The binder covered a surface of an IstB-like ATP-binding domain-containing protein from Anaerolineae, made up of an exposed helix and the strands on either side. The starting design, a 92-residue minibinder, laid a short strand and several helices against it. All structures and binding effects described here were computed, not measured in a laboratory.

Target: MLELSQCSWIDKALNMIISGATGTGKSFLACAFGTAACRMGYSVHYLHTARFLFTLEHARQDGSYLNFLRSISKSDVLILDDWMRDPIQPSSAQDLLEVFDDRFGNSATIIASQVPISDWHSRFPDPTLADAILDRTVHNAYRLSLLGDSQRKIRGFRSISHT

Starting binder: MKKKKFIIFDEEIDKGNKKKLKLAKKFNEEDPNENMSIEELEKEIEKLAEKDEQLADLYEQAKKIKEEKGDEETYYALLQYLLPYFESEAEQ

The predicted pose of the binder on its target:
């Protein structure tokens, strides 16, 4: 007999990665999962990743940002939208590693990105940090890909062309 | 049971995310598929997937997730949220 309430991906602290070109509905789907989680009693934080990292870099004098980092580390569900659009600065990579290290095995993260996972490693300032962060985000993650018009054409063309 | 808040960082500056959140909340507050069995969800998704390549592809991905992870609860949840999203798009 299946016990569905005990097998929730959120309770298992598994991550979900939503990939797809701009305009394919990634953010909307991520937010739909987040609001469903709120209805079920989970705490949820949503971050537009590039905006958050920019704000963090410019507000490090204020101790309230350290408390905020702790708060997002403790949320049951963290949504990182627009992930890996830009290369990651070294200080930001350290902060992200601490967040993901705290969350690994404890809390679920939804990551929405227009950048293919295979390209993420090169967007970190240091391959050791990239390895550490990716081990805590991509490993055992559920993966969903949303097709856009250009992606549908590319997938069909590449499937035919590369056989 | 107390409902938790969906917290958006820097929501004053990112009005586009507010619209996305309100739309997502509408889908979840209505919960249009809560009484459907997994078999009923599969049938409805299969009907829409005949004319929606994105839904067909996502359905195949959800089936792979179920097979690879053995997680029927996540599979069922994926179907529950995919169907109303694509029904809403079809109404446009």
């Amino acid at each position: 007999m299946l016990e569905l309430s005990q097998c929730s991906w959120i309770d298992k602290a598994l991550n979900m990665i939503i990939s797809g070109a701009t305009g394919t509905g990634k953010s909307f789907l991520a937010c739909a999962f987040g609001t469903a989680a709120c209805r079920m009693g989970y705490s949820v934080h949503y971050l537009h990743t590039a905006r958050f990292l920019f704000t963090l870099e410019h507000a490090r004098q204020d101790g309230s940002y350290l408390n905020f980092l702790r708060s997002i580390s403790k949320s049951d569900v963290l949504i990182l939208d627009d992930w890996m659009r830009d290369p990651i600065q070294p200080s930001s990579a350290q902060d992200l590693l601490e967040v993901f290290d705290d969350r690994f095995g404890n809390s679920a993260t939804i990551i929405a990105s227009q950048v293919p996972i295979s390209d993420w490693h090169s967007r970190f300032p240091d391959p050791t940090l990239a390895d550490a962060i990716l081990d805590r985000t991509v490993h055992n993650a559920y993966r969903l890909s949303l097709l856009g018009d250009s992606q549908r054409k590319i997938r069909g063309f590449r499937s035919i062309s590369h056989t | 049971m107390k409902k938790k808040k969906f917290i958006i960082f820097d929501e004053e500056i990112d009005k586009g995310n507010k619209k996305k959140l309100k739309l997502a909340k509408k889908f979840n507050e209505e919960d249009p598929n809560e009484n459907m069995s997994i078999e009923e969800l599969e049938k409805e998704i299969e009907k829409l997937a005949e004319k929606d390549e994105q839904l067909a592809d996502l359905y195949e991905q959800a089936k792979k997730i179920k097979e690879e992870k053995g997680d029927e609860e996540t599979y069922y949840a994926l179907l529950q949220y995919l169907l109303p999203y694509f029904e809403s798009e079809a109404e446009q």

Swapped residues always belong to the binder, and their contact partners to the target.

The first trial swapped Lys4 to His, Ala24 to Met and Leu58 to Phe. The loop residue Lys4 had touched Gly41, Tyr42 and Ser43, while helical Ala24 met Cys31 and Ala32, and Leu58 met Leu144 and Leu146. Engineered into the starting design, these swaps loosened predicted binding. No reliable pose emerged, so crowding by the larger Met and Phe is only a possibility.

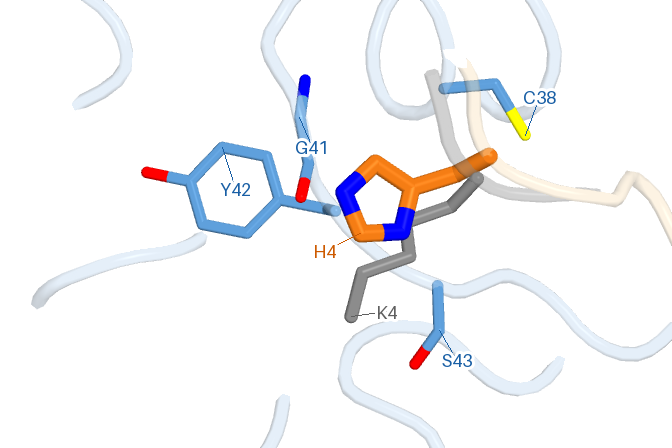
Lys4 to His near target Gly41, Tyr42 and Ser43, with the old side chain gray, the new one orange and target residues blue. Dashes in these pictures mark polar contacts in a single prediction; the description keeps to bonds found in a majority of the models.

Consider next Lys5 to Trp and Glu53 to Trp. Strand residue Lys5 had grazed Cys38 and Val44, and Glu53 had formed a salt bridge with Arg152. The pair tended to worsen predicted binding. The model could not place this binder confidently, but tryptophan cannot replace the lost charge pairing.

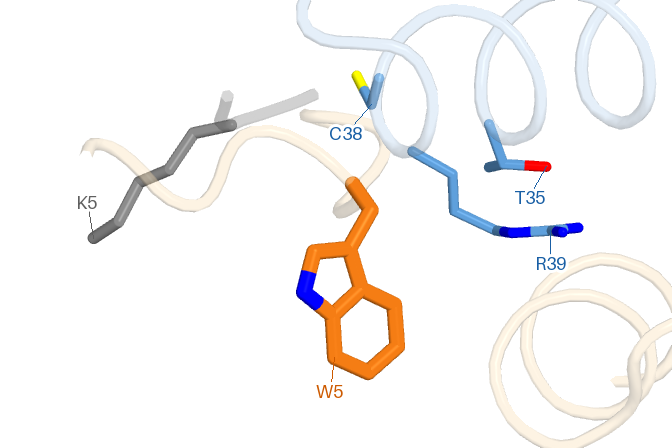
Lys5 to Trp, laid onto the earlier pose, near target Thr35, Cys38 and Arg39.

The third trial swapped Asn28 to Asp and Asp31 to Gln. Asn28, in the first helix, had hydrogen-bonded to Thr35 and the Ala32 backbone, and Asp31 had paired with Arg39. Against the target, this form was predicted to perform on a par with the running best. Asp28 and the binder's Glu34 now formed salt bridges with Arg39, perhaps offsetting the lost bonds. Neither swap was kept.

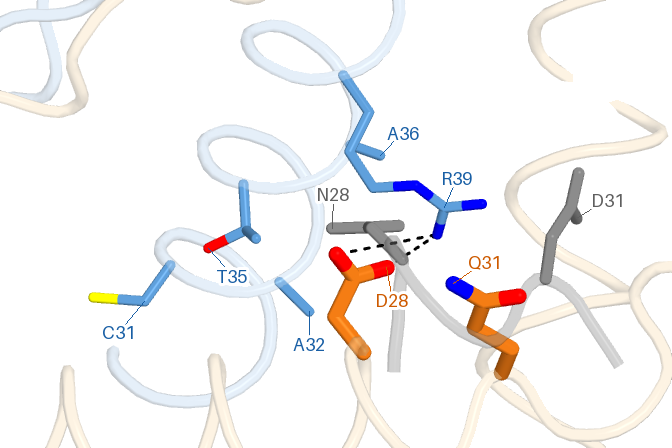
Asn28 to Asp and Asp31 to Gln near target Ala32, Thr35 and Arg39.

Next came Asn28 to Leu, Gln61 to Val and Leu82 to Phe. Asn28 had bonded to the target helix, Gln61 had bonded to the Ser145 backbone, and Leu82 had lacked a steady partner. Together the swaps strongly favored predicted binding and became the running best. In a shifted pose, Leu28 rested on Thr35 and Cys38, Val61 on Leu29 and Leu144, and Phe82 on Phe28 and Leu29. Burying nonpolar surface probably outweighed the lost hydrogen bonds, though no single swap can be credited.

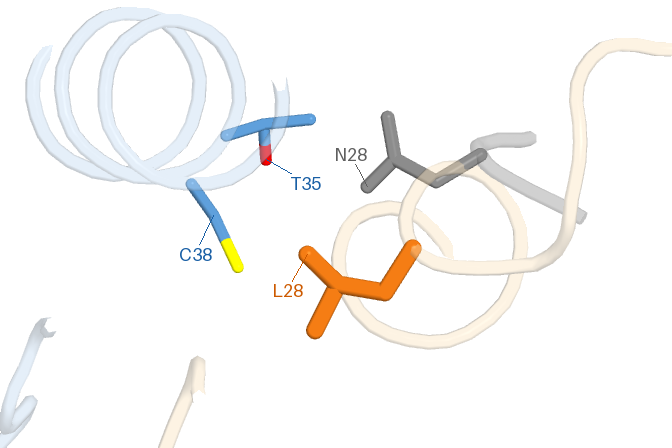
Asn28 to Leu near target Thr35 and Cys38, with the old binder laid onto the new pose.

The fifth trial swapped Lys20, which lay against Ser27, to Met, and Asp31, still paired with Arg39, to Arg. Engineered into the running best, the pair tightened predicted binding and was carried forward. Met20 settled on Phe28, a suitable aromatic partner for a flexible nonpolar chain. Arg31 put a like charge near Arg39, so its own contact does not explain the gain.

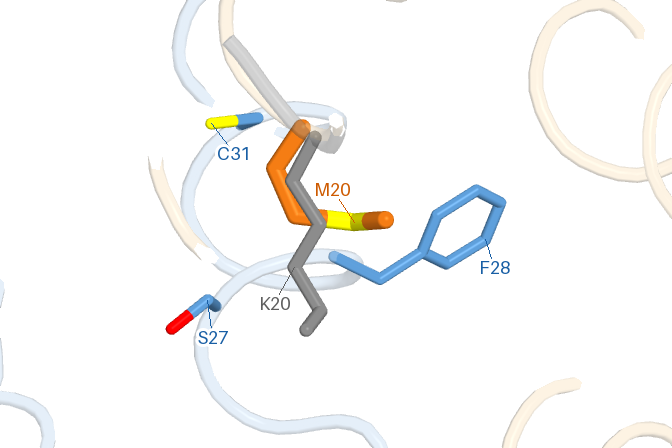
Lys20 to Met near target Ser27, Phe28 and Cys31.

Consider Ile13 to Ser, Val61 to Glu and Thr74 to Ile. Ile13 had leaned on Arg51, Val61 on Leu29 and Leu144, and Thr74 had hydrogen-bonded to Trp9. Predicted binding worsened greatly. The pose moved, Glu61 no longer reached Leu29, Ile74 lost the bond to Trp9, and Ser13 bonded to Arg51 through its backbone. A charge beside the target's leucines was one plausible cost.

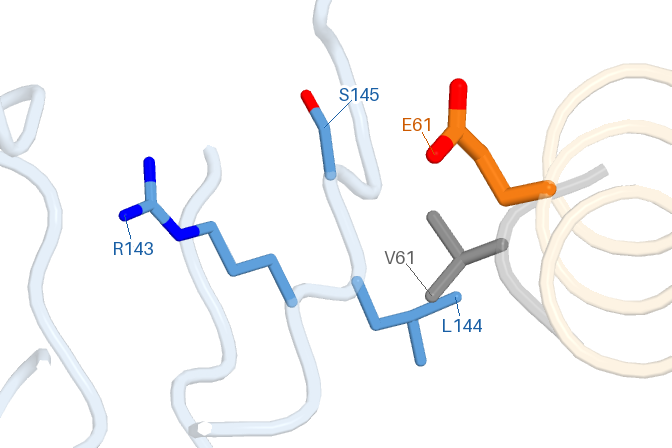
Val61 to Glu near target Leu144 and Ser145, with the old binder laid onto the new pose.

The seventh trial swapped Leu28 back to Asn and Val61 back to Gln. The leucine had covered Thr35, Cys38 and Arg39, and the valine Leu29 and Leu144. This form performed far worse than the running best in the prediction. The pose shifted and hydrogen bonds to Ala32, Thr35 and Ser145 returned. Since the binder's Phe82 remained, nonpolar packing at one or both reverted positions evidently mattered.

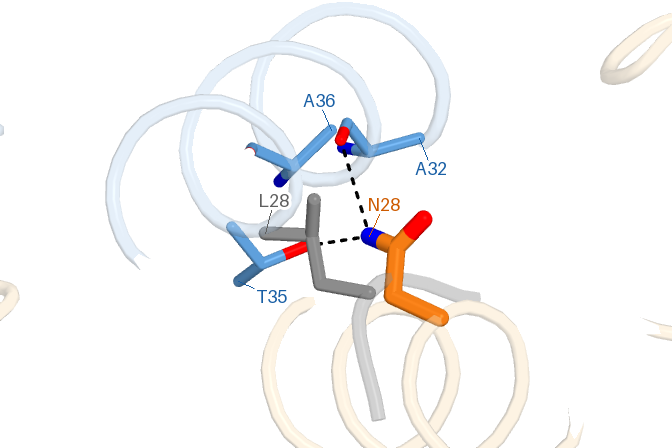
Leu28 to Asn near target Ala32, Thr35 and Ala36, with the old binder laid onto the new pose.

Asp57 to Tyr and Glu68 to Ala followed, both in the third helix. Asp57 had formed a salt bridge with Arg152, and Glu68 a hydrogen bond with Tyr142. These swaps disfavored predicted binding. Tyr57 bonded to the Ser145 backbone and reached Leu146, Ile154 and Gly156, while Ala68 had no lasting contact. The new packing apparently did not repay the lost polar interactions.

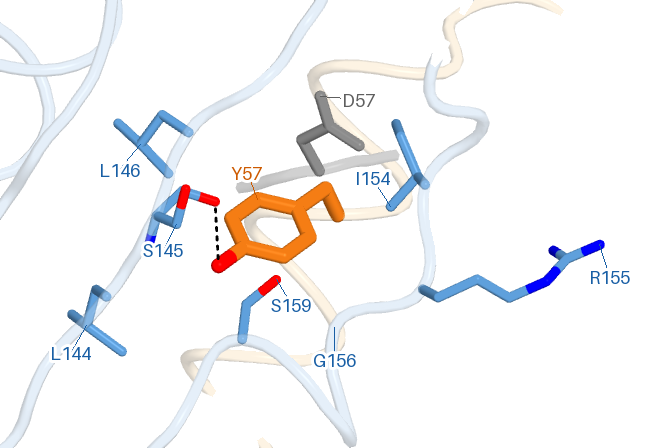
Asp57 to Tyr near target Ser145, Leu146, Ile154 and Gly156.

The ninth trial swapped Gln54 to Ser and Asp71 to Thr. Gln54 had hydrogen-bonded to the backbone of Gly23 and Thr24, and loop residue Asp71 had touched Cys7. Engineered into the running best, the pair sharply loosened predicted binding. The pose was too uncertain to read, although serine may be too short to reach that target loop.

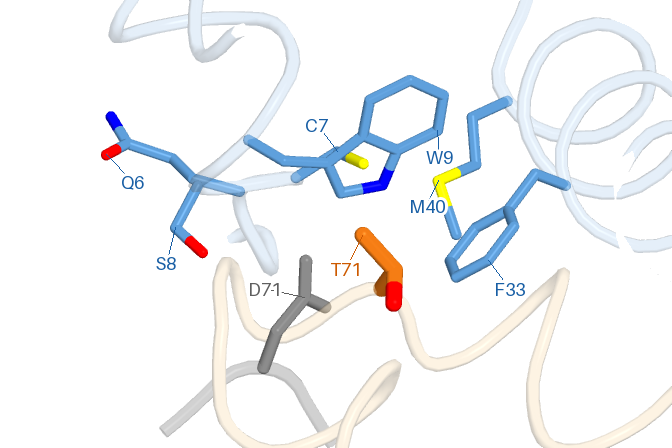
Asp71 to Thr, laid onto the earlier pose, near target Cys7, Ser8 and Trp9.

Consider Lys4 to His again, now with Leu78 to Tyr. Lys4 had only brushed Cys38 and Gly41 through Ser43, whereas Leu78, in the last helix, had sat on Ala32 and Phe33. Predicted binding worsened markedly, with no dependable pose. Tyrosine may have been too large and polar there, but His4 had now appeared in two weaker variants and could not be cleared.

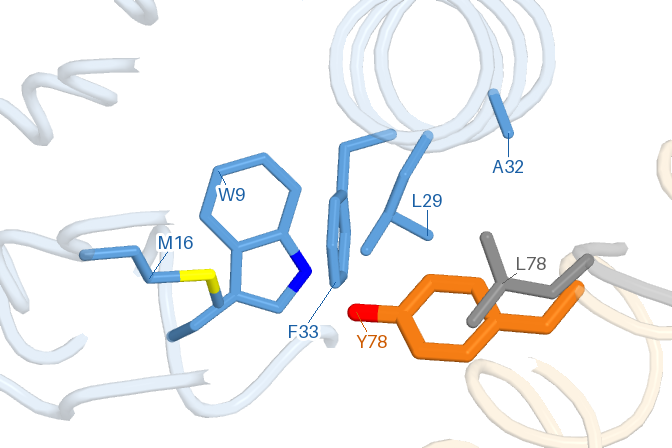
Leu78 to Tyr, laid onto the earlier pose, near target Leu29, Ala32 and Phe33.

The eleventh trial swapped Lys3 to Pro and Glu89 to Lys, near the binder's two ends, where neither had a steady partner. Against the target, this form was predicted to perform better than the running best and replaced it. The new residues also stayed clear of the target, though the binder's Ile8 gained contact with Tyr46, and its Ala24 with Cys31. Any effect was presumably indirect.

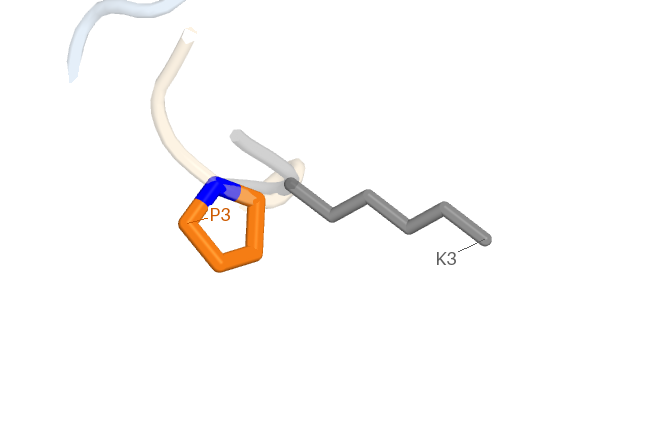
Lys3 to Pro, with no target residue close enough to be drawn.

Then came Lys2 to Leu, Leu21 to Ala and Leu28 to His. Lys2 had been free of the target, Leu21 had touched Tyr46, and Leu28 had covered Thr35, Cys38 and Arg39. The swaps strongly disfavored predicted binding. None of the new residues held a steady contact, suggesting that the first helix had lost nonpolar support.

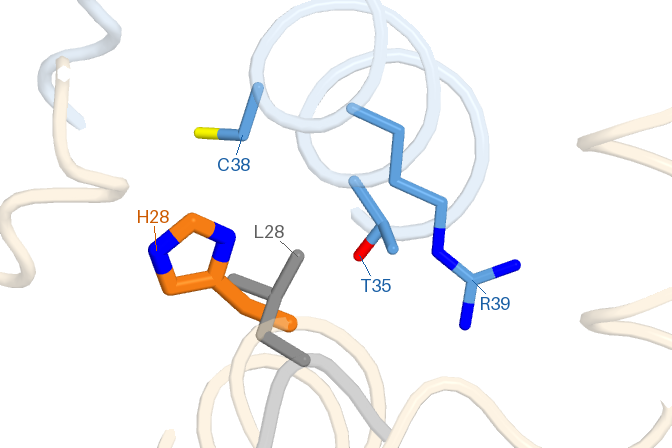
Leu28 to His near target Thr35, Cys38 and Arg39.

The thirteenth trial swapped Ala77, which touched Ala36, to Leu, and Phe86, which touched Phe28, to Tyr. Engineered into the running best, the pair roughly preserved predicted binding and was not kept. Leu77 extended to Arg39 and Met40, and Tyr86 stayed on Phe28. Losses elsewhere, including the hydrogen bond from the binder's Asn17 to Tyr46, may have balanced the added packing.

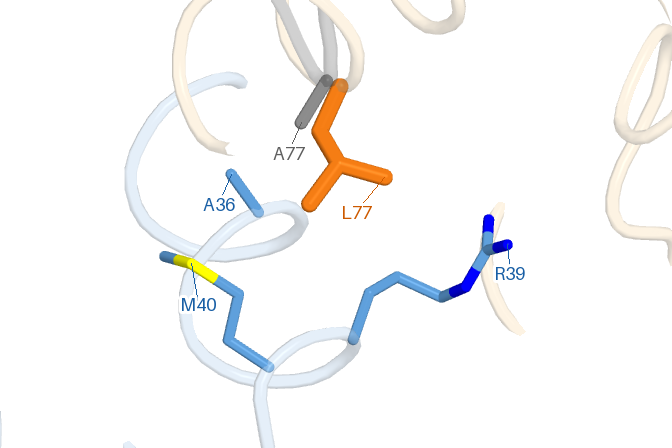
Ala77 to Leu near target Ala36, Arg39 and Met40.

Consider Ile65 to Ala and Lys69 to Leu. Ile65 had met Phe33 and Tyr142, and Lys69 had met Leu14 and Tyr142. The pair tended to leave predicted binding alone and was set aside. Ala65 lost contact, but Leu69 lay against Trp9 and Tyr142, possibly compensating on the same aromatic patch.

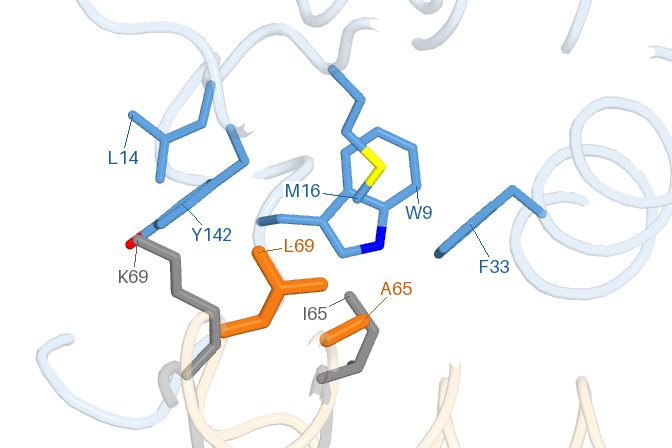
Lys69 to Leu and Ile65 to Ala near target Trp9, Phe33 and Tyr142.

The fifteenth trial swapped Asp71 to Asn, Glu72 to Phe and Tyr81 to Val. Asp71 had touched Cys7 and bonded to the Ser8 backbone, Glu72 had lacked a partner, and Tyr81 had spanned Phe28, Cys31, Ala32 and Thr35. This form was predicted to perform far worse than the running best. Asn71 still bonded to Ser8 and Phe72 skimmed Gln6, but Val81 retained only Ala32 and Thr35. Losing the broad ring was a likely cost, though the swaps were not separated.

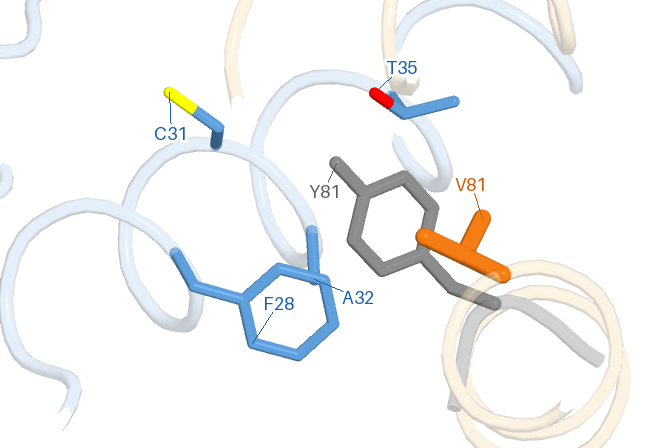
Tyr81 to Val near target Phe28, Cys31, Ala32 and Thr35.

The best design overall came from the eleventh trial and carried Pro3, Met20, Leu28, Arg31, Val61, Phe82 and Lys89. Its predicted binding was far better than the starting design's, and its interface was modelled with confidence.

Final binder: MKPKKFIIFDEEIDKGNKKMLKLAKKFLEERPNENMSIEELEKEIEKLAEKDEQLADLYEVAKKIKEEKGDEETYYALLQYFLPYFESKAEQ

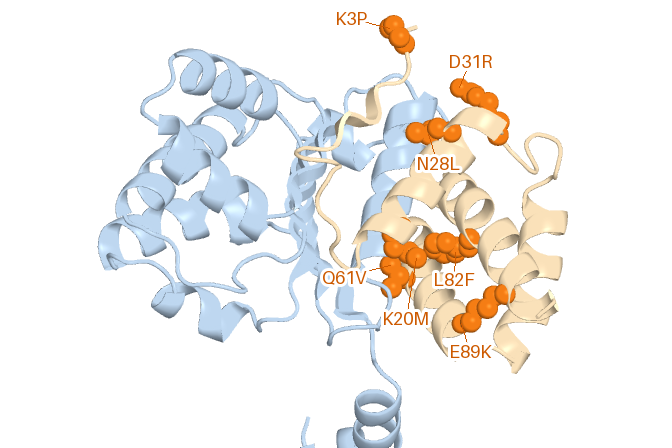
The final complex, with the target pale blue, the binder pale orange and side chains that differ from the start as orange spheres.

The predictions favor nonpolar coverage of this target's exposed helix. Binder positions 28 and 61 suited aliphatic residues, with leucine over target Thr35 and Cys38 and valine between target Leu29 and Leu144. The binder's Met20, Tyr81 and Phe82 gathered around target Phe28, while its Leu78 covered target Ala32 and Phe33. Alongside, binder residues 5 to 9 paired through their backbone with target Val44 and Tyr46, with Phe6 and Phe9 adding aromatic packing.

Around that core, the favored design kept acidic residues at binder positions 53 and 57 for target Arg152, and hydrogen-bonding residues at 68 and 74 for target Tyr142 and Trp9. Although swaps were only tested in groups, the predictions argue against polar residues at binder positions 28 and 61 in the final pose, smaller ones at 21 and 81, and bulky aromatics at 53, 57 and 78.